# Designing a minibinder against a tail terminator protein

The target was a tail terminator, a type of protein that caps the growing tail of a bacteriophage. The site was a face of β-strands and adjoining loops, which a 74-residue, three-helix binder approached mainly with its first and third helices. All structures and binding effects described here were computed, not measured.

Target sequence: MTGDALATAFEALLTGFTVYKDKVPGTPSYPYVFVLTNFPNVTERAKSRDVHARQLRSRTTVVGLTSASVRIIAQKVSDTLEGKRPDVQGWRLGRIESEPNDQLILPDDDVVINGQHPLYQPFDWKLTGSRI

Starting binder, the first lead: MTAKDREATKRRLFFVYKYQLRKAGIDVDGNEEVLRLMREMLAEYLEENDDPDSDVINEFFMELKERVERALRQ

## 1. Ala8→Met, Tyr19→His, Asp53→Ser, Phe61→Ile

Binder Ala8 rested on target Val24, and binder Tyr19 on target Arg59, Gln103 and Pro122. The binder's Asp53 and Phe61 only grazed the target.

When these replacements were introduced into the current lead, predicted binding was greatly weakened. No reliable placement emerged, so the contacts could not explain the loss.

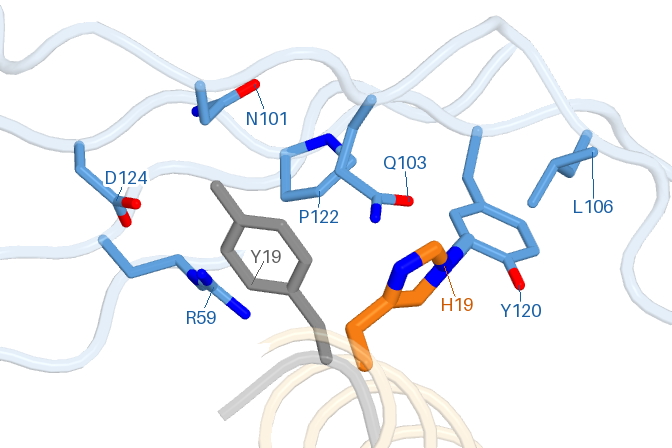
Binder Tyr19→His near target Arg59, Gln103 and Pro122, with the old side chain gray, the new one orange and target residues blue. In every panel, a dashed line is a polar contact in that particular model; some don't hold up in repeat predictions, and the text doesn't count them.

## 2. Asp5→Glu, Tyr19→Phe, Gln20→Ile, Ser54→Glu

Besides Tyr19, this design changed three hydrogen-bonding binder residues: Asp5 bonded to the backbone of target Gly26, Gln20 to target Arg59, and Ser54 to target Asp22 and Thr37.

The variant's predicted affinity decreased sharply, and its position was uncertain. Isoleucine cannot make glutamine's side-chain bond, and glutamate might repel target Asp22, but neither effect was isolated.

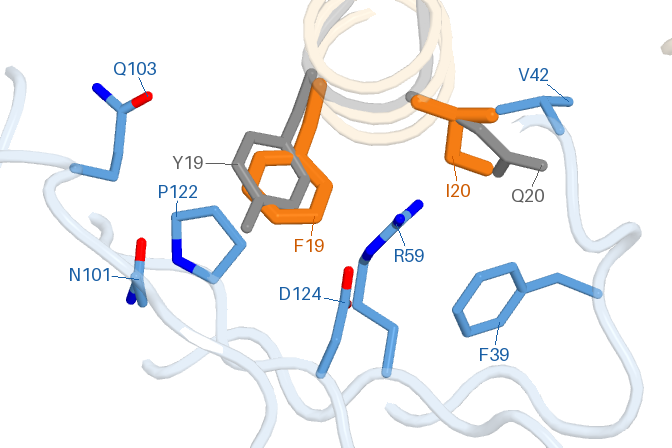
Binder Tyr19→Phe and Gln20→Ile, laid onto the earlier pose, near target Phe39, Arg59 and Pro122.

## 3. Arg73→Ala

Binder Arg73, at the end of helix 3, had no lasting contact with the target.

Basically, the replacement left predicted binding where it was, and it was not kept. Alanine made no steady contact either, suggesting that this position lay outside the interface.

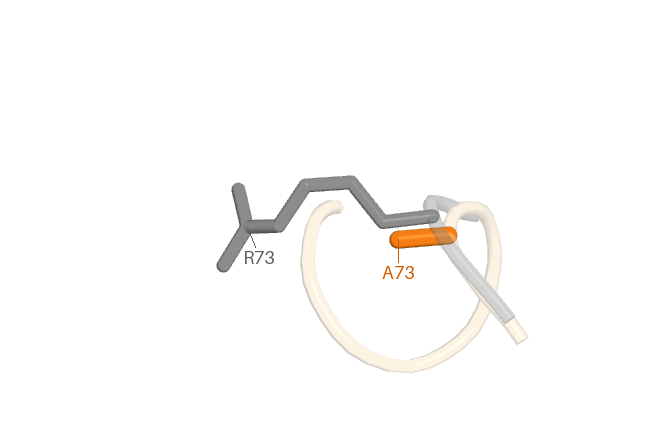
Binder Arg73→Ala, with no target residue close enough to draw.

## 4. Arg11→Tyr, Tyr19→Phe, Arg22→Phe, Lys23→Gln

Along with Tyr19, three basic residues of helix 1 were replaced. Binder Arg11 touched target Val111, binder Arg22 hydrogen-bonded to target Gln103, and binder Lys23 formed salt bridges with target Glu99 and Asp124.

With these replacements in the current lead, modelled binding was much weaker, and no dependable pose was found. Removing positive charge opposite acidic residues may have contributed.

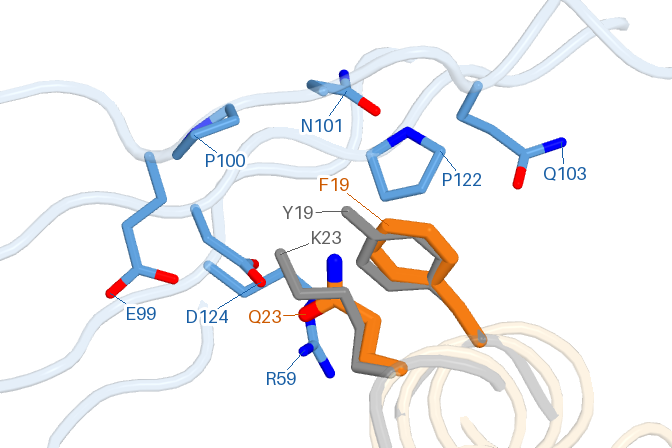
Binder Tyr19→Phe and Lys23→Gln, laid onto the earlier pose, near target Arg59, Glu99 and Asp124.

## 5. Arg12→Lys, Tyr19→Gln, Gln20→Leu, Lys65→Ala

Binder Arg12 lay across target Val24 and Phe34 and paired with target Asp108. The binder's Tyr19 and Gln20 met target Arg59, while its Lys65 brushed target Val42.

The variant's expected affinity fell steeply. Every design so far that lacked a credible pose, including this one, had replaced Tyr19. That hinted at an anchoring role, although the tyrosine was never changed alone.

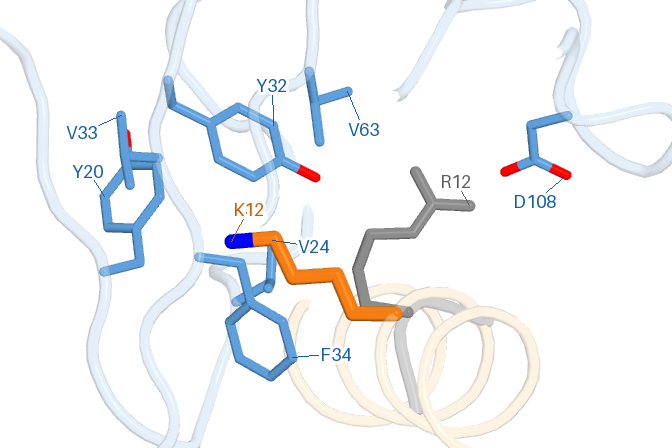
Binder Arg12→Lys, laid onto the earlier pose, near target Val24, Phe34 and Asp108.

## 6. Arg12→Met

Here binder Arg12, with its mix of nonpolar contacts and a salt bridge to target Asp108, was replaced alone.

The replacement pushed predicted binding strongly upward, and this design became the current lead. Methionine gave up the salt bridge, kept target Val24 and Phe34, and added target Tyr32 and Tyr120. This largely aromatic pocket probably suited a nonpolar side chain better than a charged one, which is costly to strip of water.

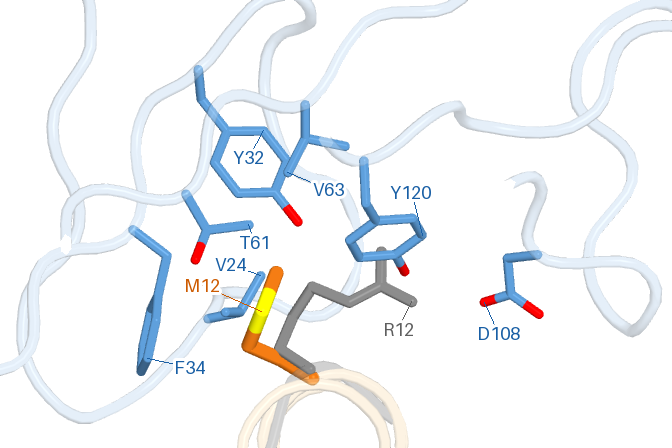
Binder Arg12→Met among target Val24, Tyr32, Phe34, Asp108 and Tyr120.

## 7. Thr9→Glu

Binder Thr9 leaned on target Lys23 and hydrogen-bonded to the backbone of target Val24.

When glutamate was introduced into the current lead, predicted binding was severely weakened. It only skimmed that target loop, and binder Ser54 also lost its bonds to target Asp22. Threonine's short hydroxyl side chain likely held the loop in a way that a longer, charged one could not.

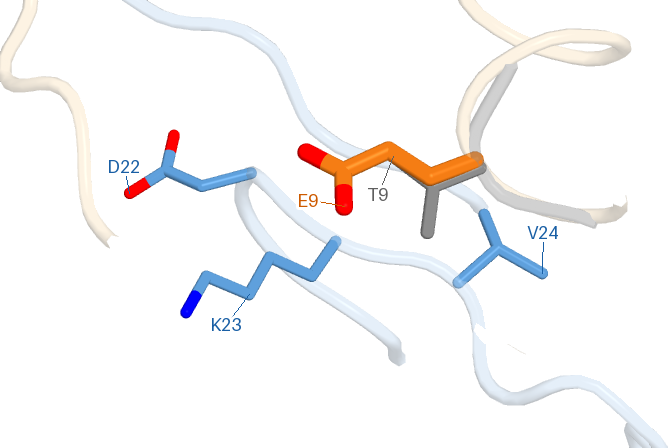
Binder Thr9→Glu beside target Asp22, Lys23 and Val24.

## 8. Asp5→Glu, Phe15→Ile, Arg22→Tyr, Arg39→Leu

In the current lead, binder Phe15 covered target Thr61, Leu106, Tyr120 and Pro122. Binder Asp5 bonded to target Gly26, binder Arg22 paired with target Asp102, and binder Arg39 grazed target Asp110.

The variant's computed affinity decreased greatly. The binder shifted, its Ile15 reached only target Asp108 and Tyr120, and the Gly26 bond and Asp102 pairing disappeared. Isoleucine may have been too small for the patch, though the other replacements could share the blame.

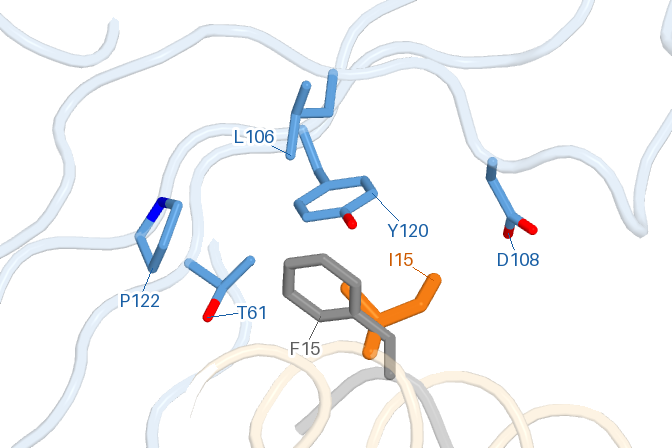
Binder Phe15→Ile near target Thr61, Leu106, Tyr120 and Pro122.

## 9. Met1→Lys, Arg22→His, Pro52→Glu, Ile57→Thr

Binder Met1 touched target Lys23, and binder Arg22 paired with target Asp102. Binder Pro52 skimmed target Asp22, while binder Ile57 sat against target Asp22 and Leu36.

Together these pushed predicted binding far downward. The binder's Lys1 and His22 found no steady partners, and its Thr57 left target Leu36. Losing nonpolar bulk there may have helped loosen helix 3, which also lost backbone hydrogen bonds.

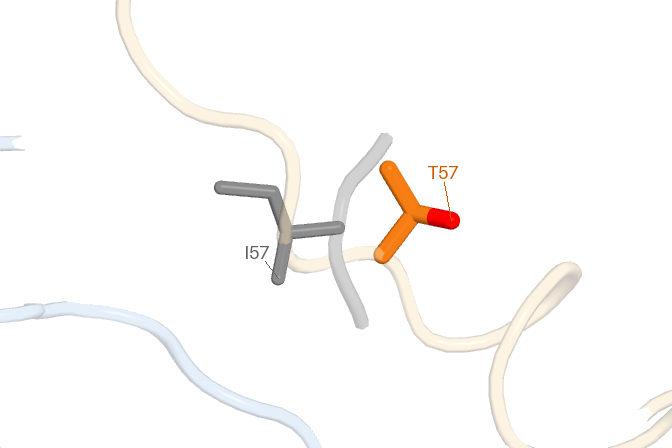
Binder Ile57→Thr, with the old binder laid onto the new pose and no target residue close enough to draw.

## 10. Asp5→Glu, Tyr19→Leu, Arg22→Leu, Asn58→Gln

Binder Asn58 hydrogen-bonded to the backbone of target Thr37 and Asn38. The binder's Asp5, Tyr19 and Arg22 engaged target Gly26, Arg59 and Asp102, respectively.

Introducing these replacements into the current lead weakened modelled binding considerably. All of those interactions vanished, and binder Gln58 merely rested on target Pro40. Even keeping the functional group, as at binder positions 5 and 58, did not preserve the bonds, perhaps because the side chains were longer.

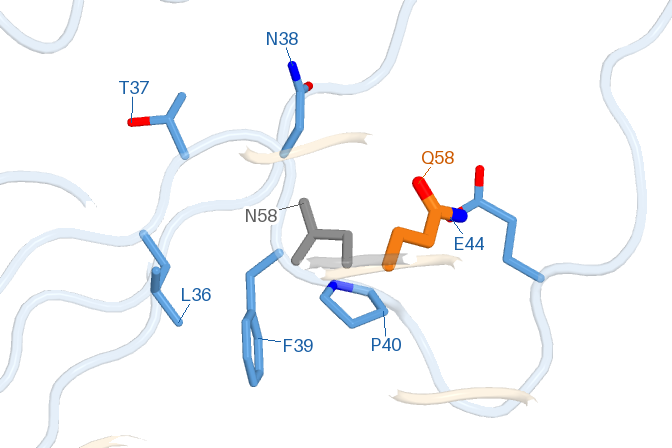
Binder Asn58→Gln near target Thr37, Asn38 and Pro40.

## 11. Asp5→Ser, Val16→Ile, Pro52→Asn, Asn58→Tyr

Binder Val16 touched target Phe34, and binder Pro52 lay at the edge of target Asp22. The binder's Asp5 and Asn58 both bonded to target backbone.

The variant's predicted affinity decreased. Binder Ser5 bonded to the backbone of target Val24, and binder Ile16 added target Leu36. However, binder Tyr58 traded the backbone bonds for contact with target Pro40 and Lys47, and binder Ser54 released target Asp22. The polar losses plausibly outweighed the gains.

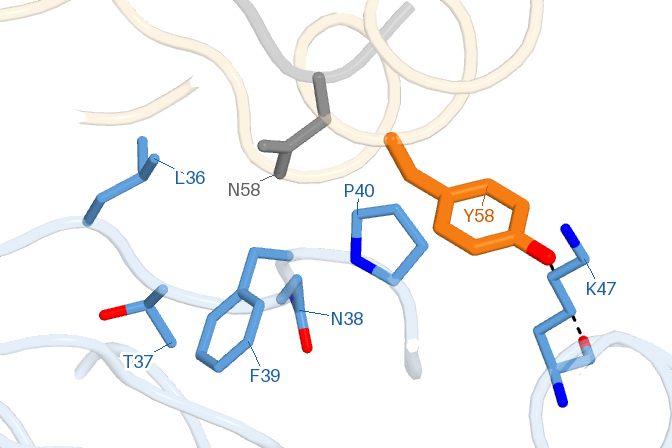
Binder Asn58→Tyr near target Thr37, Asn38, Pro40 and Lys47.

## 12. Lys4→Leu, Met12→Phe, Ile57→Phe, Lys65→Ile

Binder Met12 occupied the aromatic pocket, and binder Ile57 met target Asp22 and Leu36. The binder's Lys4 grazed target Gly26, and its Lys65 touched target Val42.

The combination drove expected binding sharply downward. Binder Phe12 reached target Thr61 and Val63 but left Tyr32, and binder Phe57 added target Phe34. Meanwhile, the binder's Leu13 and Val16 both lost Phe34, so the new rings may have crowded out their neighbors.

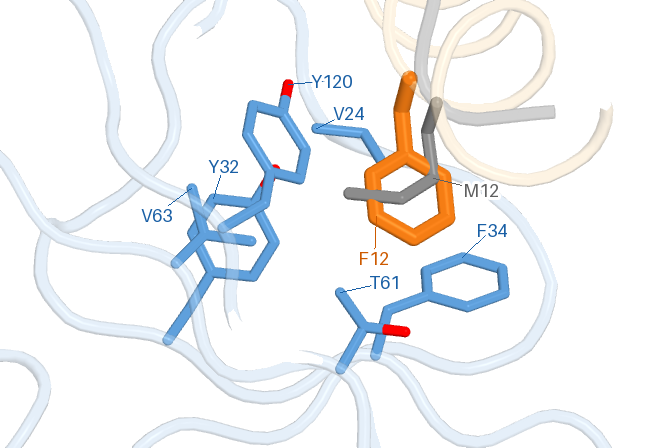
Binder Met12→Phe among target Tyr32, Phe34, Thr61 and Val63.

## 13. Ala8→Gly, Ser54→Asp, Ile57→Phe, Met62→Ala

Binder Ala8 touched target Val24, the binder's Ser54 and Ile57 met target Asp22, and binder Met62 rested on target Pro40.

With these replacements in the current lead, predicted binding was greatly weakened. Binder Asp54 gained a salt bridge to target Lys21 but sat close to the like-charged Asp22. The binder's Gly8 and Ala62 gave up most or all of their packing. Repulsion and lost surface could both have contributed.

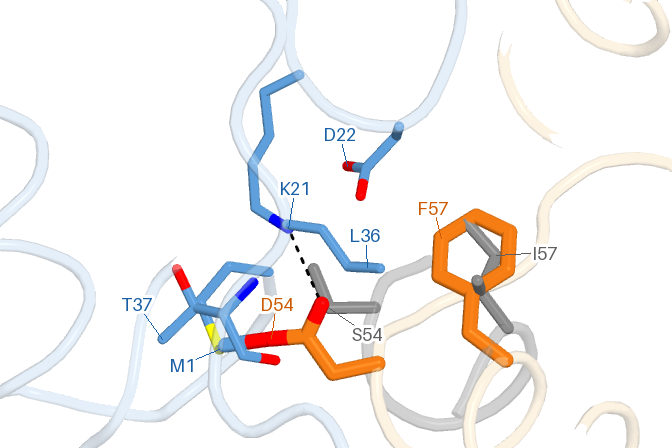
Binder Ser54→Asp and Ile57→Phe near target Lys21, Asp22, Leu36 and Thr37.

## 14. Met12→Ile

Binder Met12 contacted target Val24, Tyr32, Phe34 and Tyr120.

The variant's predicted affinity was maintained, and the current lead kept methionine. Isoleucine held all these contacts except Tyr32, while binder Tyr19 gained a hydrogen bond to target Asn101. A medium-sized nonpolar side chain seemed to matter more than its exact shape.

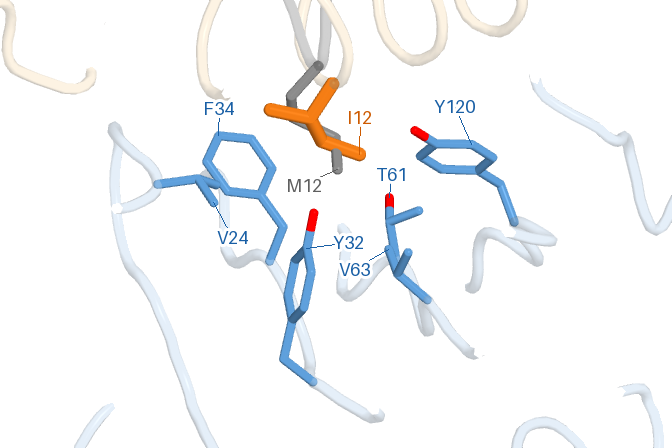
Binder Met12→Ile among target Val24, Tyr32, Phe34 and Tyr120.

## 15. Val16→Gln, Asp53→Thr, Leu64→Val, Glu66→Ala

Binder Val16 touched target Phe34, and binder Asp53 grazed target Asp22. The binder's Leu64 and Glu66 had no steady target partners.

Together these pushed predicted binding upward, and all four were carried into the new lead. Binder Gln16 lay against target Phe34 and Leu36 and hydrogen-bonded to target Arg59 and Thr61, apparently suiting this border between nonpolar and polar surface. Binder Thr53 removed a negative charge near target Asp22, and binder Tyr19 gained a bond to target Asp124. No replacement was tested alone, so the credit remained shared.

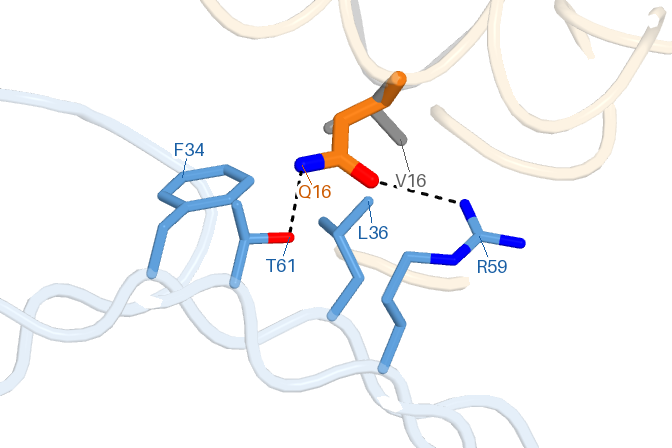
Binder Val16→Gln near target Phe34, Leu36, Arg59 and Thr61.

## 16. Thr9→Leu, Met12→Phe, Phe15→Leu, Asn58→Phe

Binder Thr9 bonded to target Val24, and binder Met12 filled its pocket. Binder Phe15 now covered target Thr61, Ile105, Tyr120 and Pro122, while binder Asn58 touched target Asn38.

When these replacements were introduced into the current lead, computed binding was much weakened. Binder Leu9 lacked the hydrogen bond, Phe12 missed target Tyr32 and Tyr120, Leu15 covered less of its patch, and Phe58 lost steady contact. Several of these losses probably added up.

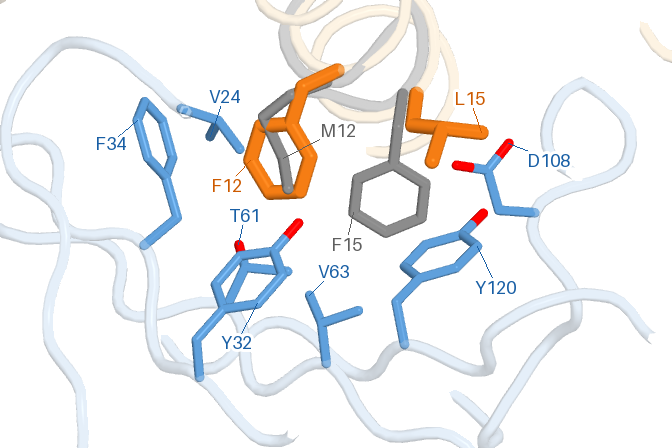
Binder Met12→Phe and Phe15→Leu near target Tyr32, Phe34, Thr61 and Tyr120.

## What the target wanted from a binder

Design 15 was best overall, carrying Arg12→Met, Val16→Gln, Asp53→Thr, Leu64→Val and Glu66→Ala. Its modelled interface was confident, and its predicted binding far exceeded that of the start.

Final binder: MTAKDREATKRMLFFQYKYQLRKAGIDVDGNEEVLRLMREMLAEYLEENDDPTSDVINEFFMEVKARVERALRQ

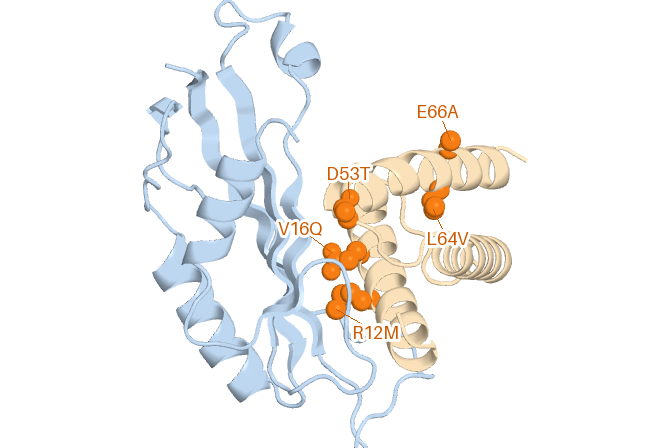
The whole final complex, with the target pale blue, the binder pale orange and side chains that differ from the start as orange spheres.

Single replacements gave the firmest lessons. The predictions favored methionine or isoleucine over arginine at binder position 12, against target Val24, Phe34 and Tyr120. At binder position 9, they favored threonine, bonded to the target backbone, over glutamate.

Combined replacements suggested the rest. On helix 1, the predictions favored aromatic Phe15 and Tyr19 around target Pro122, hydrogen-bonding Gln16 and Gln20 toward target Arg59, and positive Lys23 opposite target Asp124. On helix 3, they favored small, neutral Ser54 beside target Asp22 and aliphatic Ile57 against target Leu36.

The predictions argued, more tentatively, for avoiding acids at binder position 54, phenylalanine at 12 or 57, smaller side chains at 15 and larger ones in place of Asn58.